Designing a minibinder against anaerobic ribonucleoside-triphosphate reductase-activating protein

The target is anaerobic ribonucleoside-triphosphate reductase-activating protein.

Target sequence: MNYMNYYPTDVVNGEGTRCVLFVSGCSHGCKGCYNEVAWNPNNGHEFTQELEDQIIKDLQDTRIKRKGITLSGGDPMHKRNAQQLVQLCHRIKTECPGKDIWLYTGYALEELKEDKNPYRQALLGYTDVLVDGKFEQELYDPGLRFRGSSNQRIIYLGDA

Starting binder: SLKKVEELKEYAKLILKVVEERVEEIAKDGDKPLANVVALAKSPGFTIEDLLKELSKVKDGTEKKREVTKILNNANYLMKEVKEAIEKANQ

Here is the predicted structure of the unmutated complex.
């Protein structure tokens, strides 16, 4: 799996202070989507064990208390991404108790619930807040919180 | 309590620091129309609202303007929540 950017401290891509990982790879091809460079799963940097360990360390930091992590960028549900992200999310839930997981995807929740890919199902199971739906230029609303277009939804999936 | 208010003030400083860093990162290789927004974000005492006003002068339709707008709107919402929380803590 590759990623475009990692921000160890962020406040603008989900609720609270967060880690944010922008993965590479997206199959949606949305018109007017900012971050078209992230559509190619081979772009960006290799997601290494060293980065995974750094994410866990950042989430455990007691000096800068983070609410959790946001998974975004291309699409975390892309088949090239889901398996590695399941591993990361498992470590977060076991080694960083109480930290939430926000996930941005172009897939609708209803599509994901019926998806037969076991890694997508596991990743959905780890997700606390799902921001679903493709960016749609005709529905762009700069006043929306955490979203680019009014068709997208913020769905609280767990008890967080 | 005074400790709660100080923690909220430190959080407000973090929000402004993240805004400055992200705006500069997005615009460092970008269009000159964003240069005034970057310059204002680096000036002492800037507000998110000042940045939004300056950004409104930039022509619509660029990806960089949309990215900066998203950051500023999220940060502005957070700053409003922090200000309200400080007011409650002082009651």
């Amino acid at each position: 799996m590759n990623y475009m950017n990692y921000y160890p401290t962020d406040v603008v891509n989900g609720e609270g202070t967060r880690c944010v990982l922008f993965v590479s790879g997206c199959s949606h091809g949305c018109k007017g989507c900012y971050n078209e460079v992230a559509w190619n799963p081979n772009n960006g940097h290799e997601f290494t064990q060293e980065l995974e360990d750094q994410i866990i360390k950042d989430l455990q930091d007691t000096r800068i208390k983070r609410k959790g992590i946001t998974l975004s960028g291309g699409d975390p549900m892309h088949k090239r991404n889901a398996q590695q992200l399941v591993q990361l999310c498992h470590r977060i839930k076991t080694e960083c108790p109480g930290k939430d997981i926000w996930l941005y995807t172009g897939y609708a929740l209803e599509e994901l619930k019926e998806d037969k890919n076991p890694y997508r199902q596991a990743l959905l199971g780890y997700t606390d807040v799902l921001v679903d739906g493709k960016f749609e230029q005709e529905l762009y609303d700069p006043g929306l919180r955490f979203r680019g277009s009014s068709n997208q939804r913020i769905i609280y999936l767990g008890d967080a | 309590s005074l400790k709660k208010v100080e923690e909220l003030k430190e959080y407000a400083k973090l929000i402004l620091k993240v805004v400055e860093e992200r705006v500069e990162e997005i615009a460092k290789d970008g269009d000159k129309p964003l240069a005034n927004v970057v310059a204002l974000a680096k000036s002492p005492g800037f507000t998110i609202e000042d940045l939004l006003k300056e950004l409104s002068k930039v022509k619509d339709g660029t990806e960089k303007k949309r990215e900066v707008t998203k950051i500023l709107n999220n940060a502005n919402y957070l700053m409003k929540e922090v200000k309200e929380a400080i007011e409650k803590a002082n009651q």

Every structure and binding outcome here is predicted by computer, and none is measured.

What happens when the starting binder takes F46G+E63P? Predicted affinity rises, and this design becomes the incumbent. In the binder's fourth helix, Glu63 lies against target Tyr34 and hydrogen-bonds to the backbone of Tyr34 and Asn35. Pro63 gives up those bonds and rests its compact ring against target Gly32 and Tyr34. Binder loop position 46 makes no lasting contact before or after, but either replacement could be responsible.

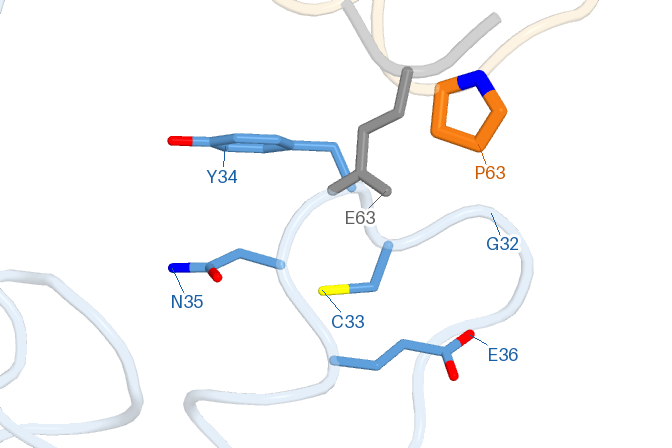
E63P, with the old side chain gray, the new one orange, and target residues including Gly32, Tyr34 and Asn35 blue. The close-ups each come from a single predicted structure, whose polar contacts are dashed; the text counts only contacts that most of the models share.

Does reversing a charge in the first helix with E20K matter? Predicted affinity holds about level, so the incumbent stays. Neither side chain steadily engages the target, which probably explains the indifference, although binder Tyr11 loses its contact with target Val11.

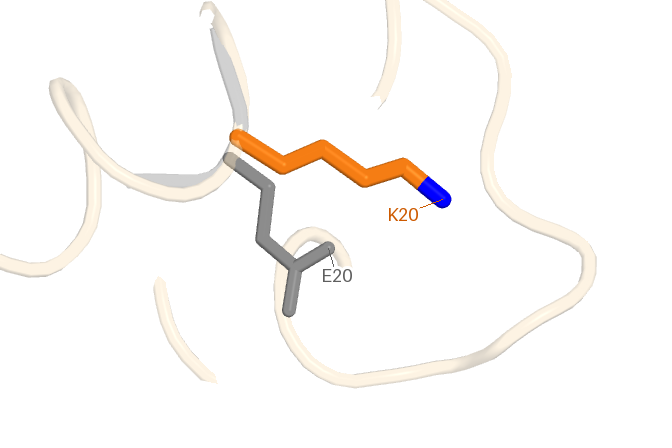
E20K, with no target residue near enough to draw.

How about R66Y, in the fourth helix? Predicted affinity falls. Binder Arg66 hydrogen-bonds to the backbone of target Gly32 and lies against Phe135 and Tyr140. A rigid ring may be unable to reproduce that polar reach, but the new design cannot be placed reliably, so its contacts are unknown.

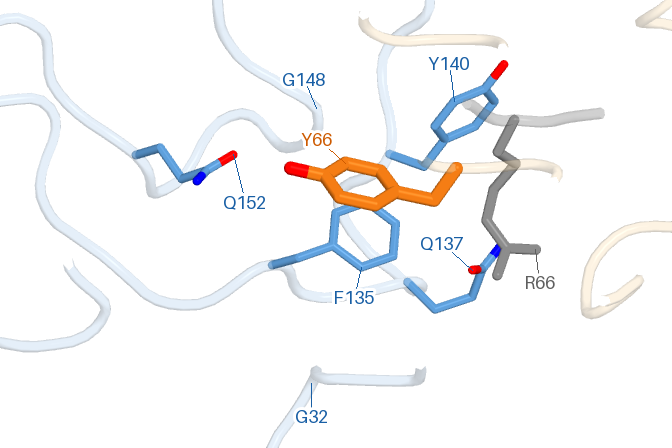
R66Y beside target Gly32, Phe135, Gln137 and Tyr140.

What does E67W do, one position along? Predicted affinity is essentially unchanged, and the replacement is not kept. Binder Glu67 touches target Tyr34, while Trp67 also reaches Asn35. Elsewhere, binder Arg66 settles against target Gly32, and binder Tyr77 hydrogen-bonds to the backbone of target Gly143. Extra contacts need not improve a design.

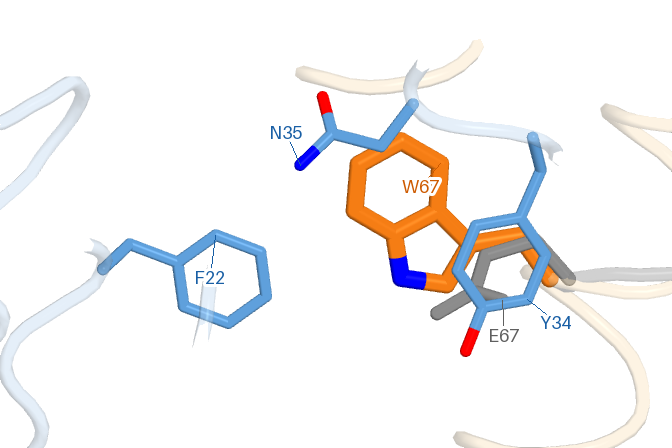
E67W beside target Phe22, Tyr34 and Asn35.

And the smaller ring of E67Y? Predicted affinity again stays about the same, so the binder retains Glu67. Tyrosine meets target Tyr34 as glutamate does, suggesting that this contact has no special need for an aromatic partner.

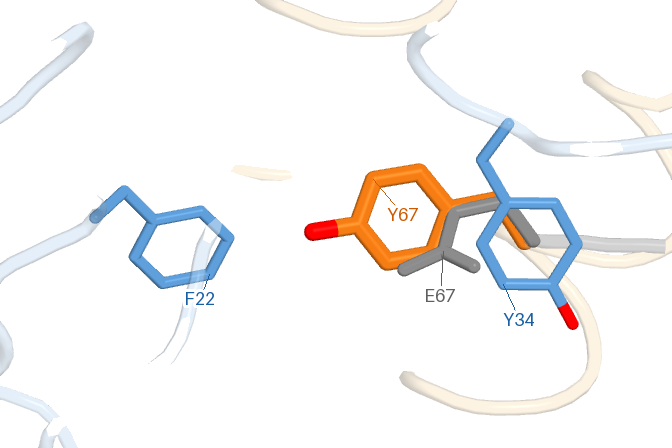
E67Y beside target Phe22 and Tyr34.

What follows from K64L+I71A, also in the fourth helix? Predicted affinity falls sharply, and no dependable complex emerges. In the incumbent, Lys64 only grazes target Tyr34, whereas Ile71 sits against target Val12. Shrinking that hydrophobic side chain to a methyl group is the likelier cause, though the pairing leaves this open.

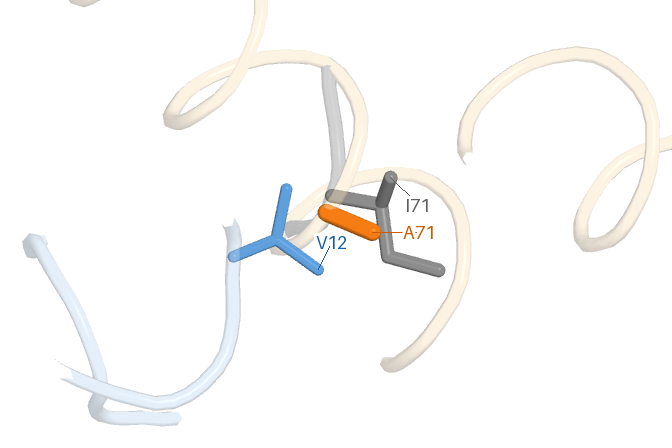
I71A beside target Val12.

How does the first helix respond to V18N? Predicted affinity falls. Binder Val18 nestles against target Asp10 and Val11. Asn18 keeps those contacts and adds hydrogen bonds to the backbone of target Thr9 and Val11, while binder Glu25 stops leaning on target Tyr7. The new bonds may not repay the cost of stripping water from an amide.

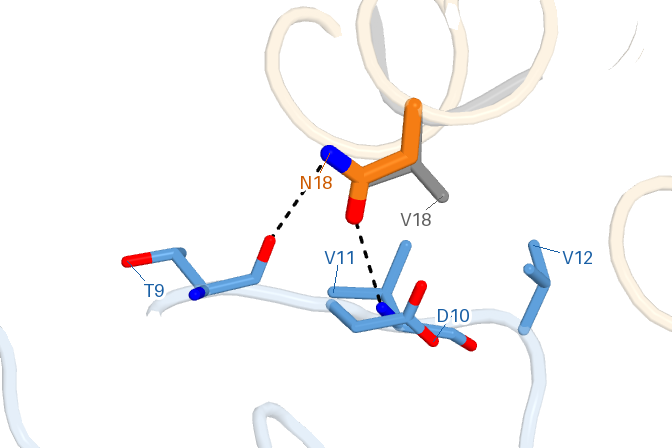
V18N beside target Thr9, Asp10, Val11 and Val12.

What about Y11W+E25I, along the same helix? This pair lowers predicted affinity. Binder Trp11 keeps tyrosine's contact with target Val11 and extends to Gly16 and Thr17. Binder Ile25 still touches target Tyr7 but cannot make glutamate's hydrogen bonds to Asn5 and Tyr7. That loss plausibly outweighs the added surface, although the tryptophan could carry its own cost.

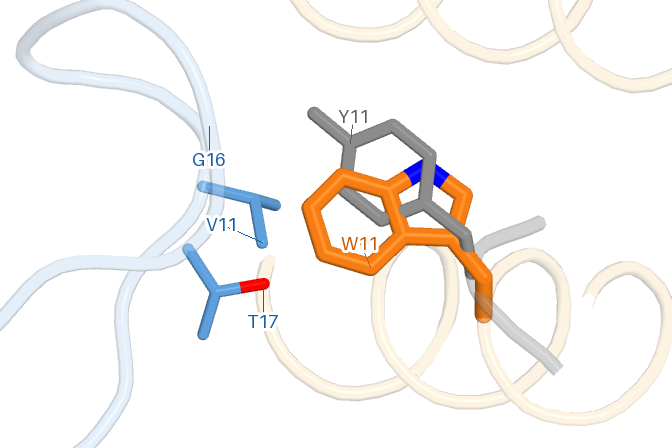
Y11W beside target Val11, Gly16 and Thr17.

What if L8P puts a proline early in the first helix? There is no appreciable shift in predicted affinity, and the incumbent stands. Neither residue has a steady partner on the target. Proline often disturbs helices, but any disturbance here apparently spares the interface.

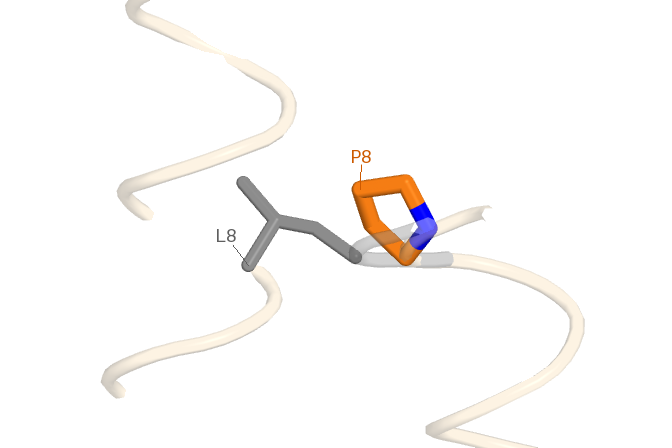
L8P, with no target residue close enough to show.

How does R66M+E81Y fare in the fourth helix? Predicted affinity falls. Binder Met66 lies among target Tyr34, Phe135 and Tyr140 but lacks arginine's hydrogen bond to Gly32, and binder Pro63 loses touch with that glycine too. Binder Glu81 brushes target Arg145, while Tyr81 finds no steady partner. Lost polar character at either position could explain the decline.

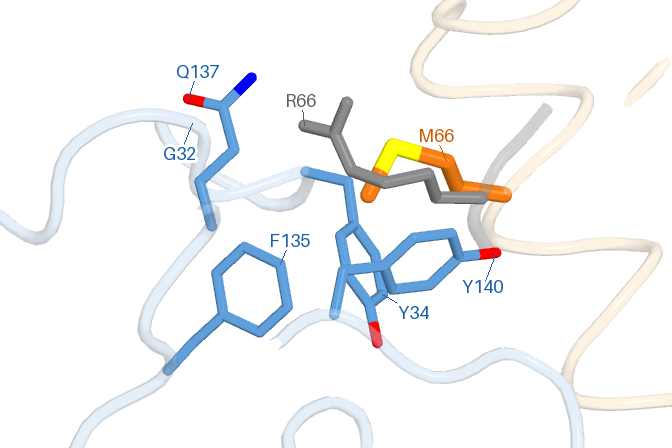
R66M among target Gly32, Tyr34, Phe135, Gln137 and Tyr140.

Where does G61P+R66Q lead? Predicted affinity rises, and both replacements enter the incumbent. Binder Gln66 trades arginine's contacts with target Gly32 and Phe135 for a hydrogen bond to Gln137. It still rests on target Tyr140 and now bonds to it through its own backbone. Binder position 61 has no lasting target contact either way, but proline may stiffen that loop, so the credit cannot be assigned.

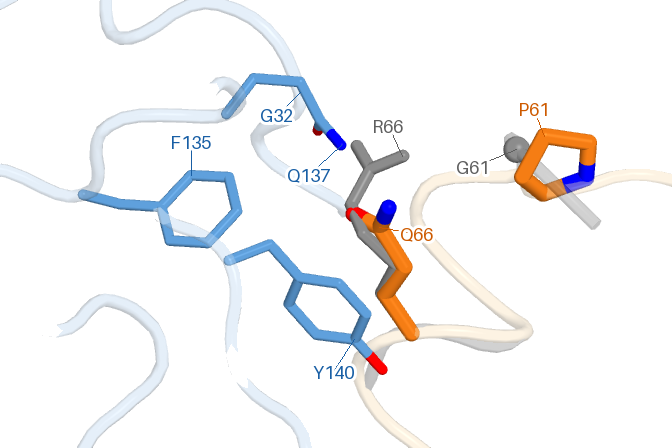
G61P+R66Q with target Gly32, Phe135, Gln137 and Tyr140.

What comes of adding phenylalanines with L14F+E67F? Predicted affinity falls steeply. Binder position 14, in the first helix, still meets target Thr9 and Val11, and position 67 still meets target Tyr34. Hydrogen bonds appear elsewhere, while binder Val18 loses target Asp10. These contacts do little to explain so large a drop, though the earlier tolerance of rings at 67 casts suspicion on Phe14.

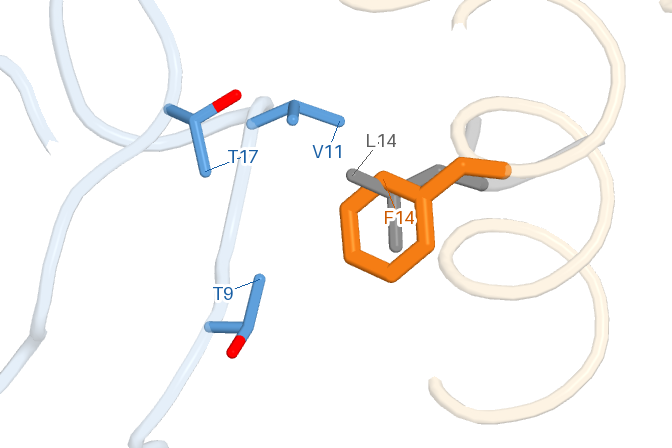
L14F beside target Thr9, Val11 and Thr17.

How does R22T+Q66Y compare with the incumbent? Predicted affinity falls a long way, and the binder's placement becomes uncertain. Its first-helix Arg22 had lain against target Tyr7 and formed a salt bridge with Asp10, which short, neutral threonine cannot do. The design also gives up Gln66, the partner of target Gln137 and Tyr140, so both replacements may hurt.

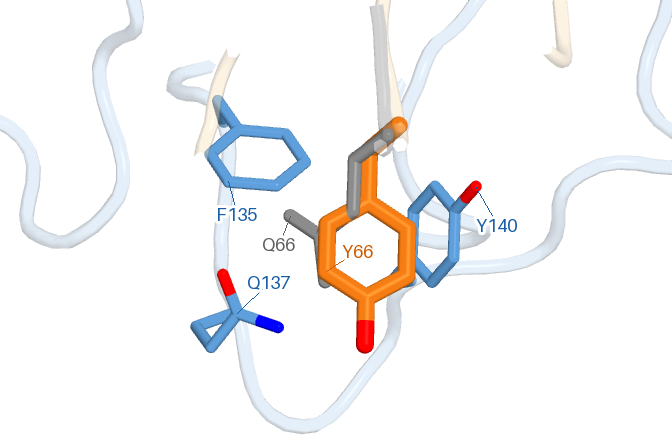
Q66Y, overlaid on the earlier design's pose, beside target Phe135, Gln137 and Tyr140.

What is the effect of I15L, an exchange of isomers in the first helix? It brings a large fall in predicted affinity. Both side chains touch target Val11, but with leucine present, binder Leu78 loses its own contact with that valine. Branching at position 15 may govern how the first and fourth helices fit around it.

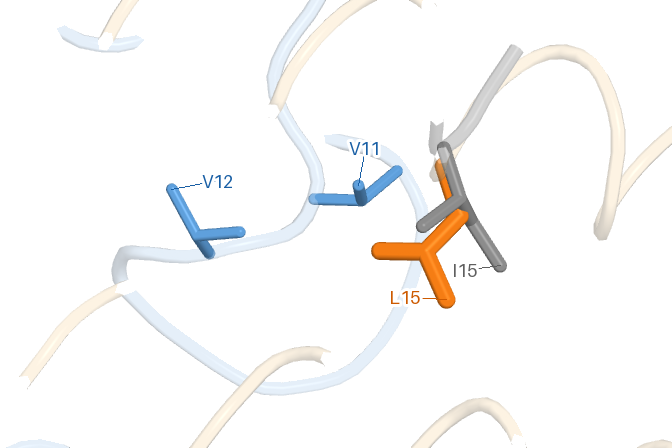
I15L beside target Val11 and Val12.

Which way does E25K+S56E go? Predicted affinity falls heavily. Binder Glu25 lies against target Tyr7 and hydrogen-bonds to it, whereas Lys25 bonds only to target Asn5. Binder position 56, in the third helix, has no steady target contact in either form, so losing Tyr7 is the more plausible cause, though unproven.

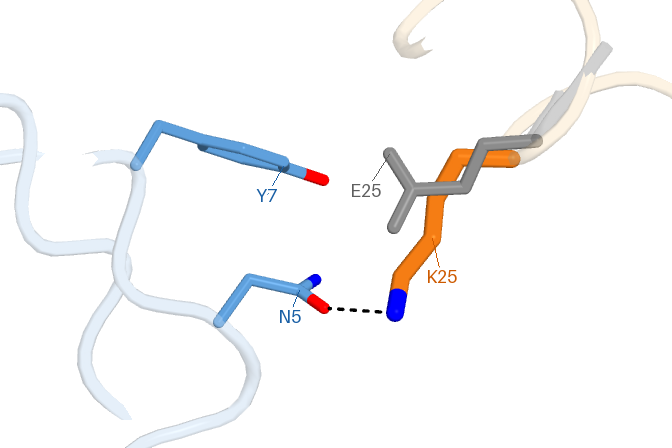
E25K beside target Asn5 and Tyr7.

What should we expect from Y11F+V18M? Predicted affinity falls markedly, with no trustworthy arrangement to inspect. The incumbent's Tyr11 touches target Val11, and its Val18 fits against Asp10, Val11 and Val12. Methionine may be too long for that space, but the missing hydroxyl at binder position 11 could also matter.

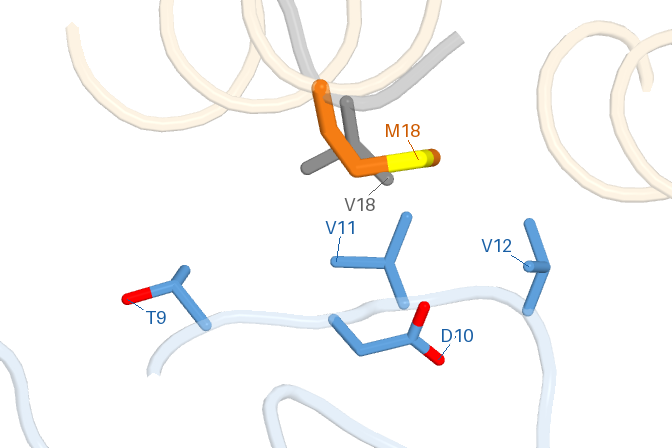
V18M beside target Thr9, Asp10, Val11 and Val12.

What does N74E do in the fourth helix? Predicted affinity rises greatly, making this design the incumbent. Binder Asn74 hydrogen-bonds to the backbone of target Phe146. Glu74 instead lies against target Val12 and Phe146 and forms a salt bridge with Arg145. This lone replacement earns the credit, probably because its longer stem covers nonpolar surface while its carboxylate reaches a positive charge.

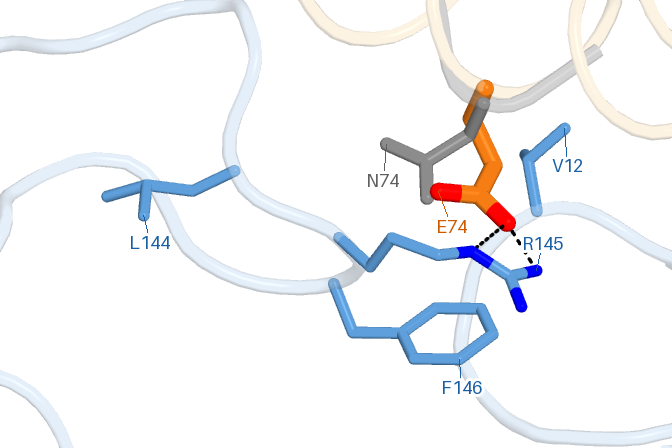
N74E beside target Val12, Leu144, Arg145 and Phe146.

And if V18K+R22I moves a positive charge along the first helix? Predicted affinity falls drastically, and the complex cannot be modelled with confidence. The binder gives up Val18, which fits against target Asp10 and Val11, and Arg22, which engages target Tyr7 and Asp10. A crowded lysine, the lost salt bridge or both may be responsible.

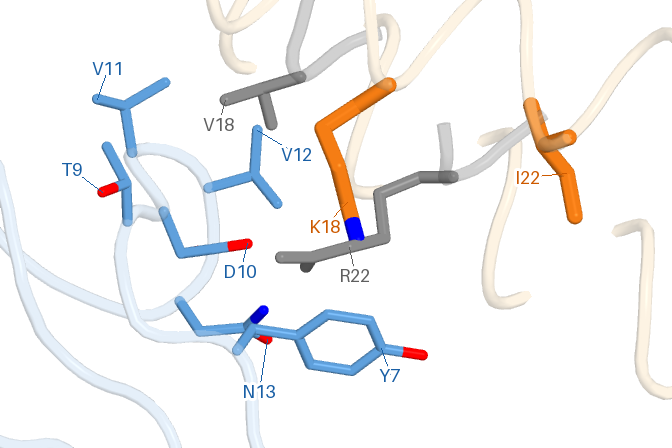
V18K+R22I near target residues including Tyr7, Asp10 and Val11.

The best design overall carries F46G+G61P+E63P+R66Q+N74E. Its interface is modelled with confidence, and its predicted affinity is far above that of the starting binder.

Final binder: SLKKVEELKEYAKLILKVVEERVEEIAKDGDKPLANVVALAKSPGGTIEDLLKELSKVKDPTPKKQEVTKILNEANYLMKEVKEAIEKANQ

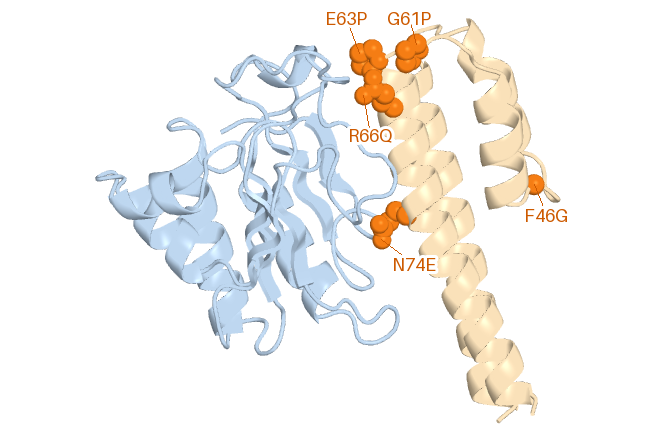
The final complex, with the target pale blue, the binder pale orange and the changed side chains as orange spheres.

What, then, does this target want from a binder? The predictions favor closely fitted aliphatic side chains around target Thr9, Val11 and Val12, supplied by binder Leu14, Val18, Ile71 and Leu78, with isoleucine retained at 15. Beside them they favor complementary charges: binder Arg22 for target Asp10 and, most clearly, binder Glu74 for target Arg145. They also favor compact Pro63 against target Gly32 and Tyr34, and polar Gln66 against target Gln137 and Tyr140, although each arrives with a second replacement.

Binder positions 8, 20 and 67 tolerate the single replacements tried, without predicted gain. The predictions argue against leucine at 15, asparagine at 18 and tyrosine at 66. Less certainly, because the evidence comes from pairs, they discourage enlarging 14 or 18, shrinking 71, and giving up Arg22 or Glu25. Overall they favor matched shape and charge over simply adding contacts.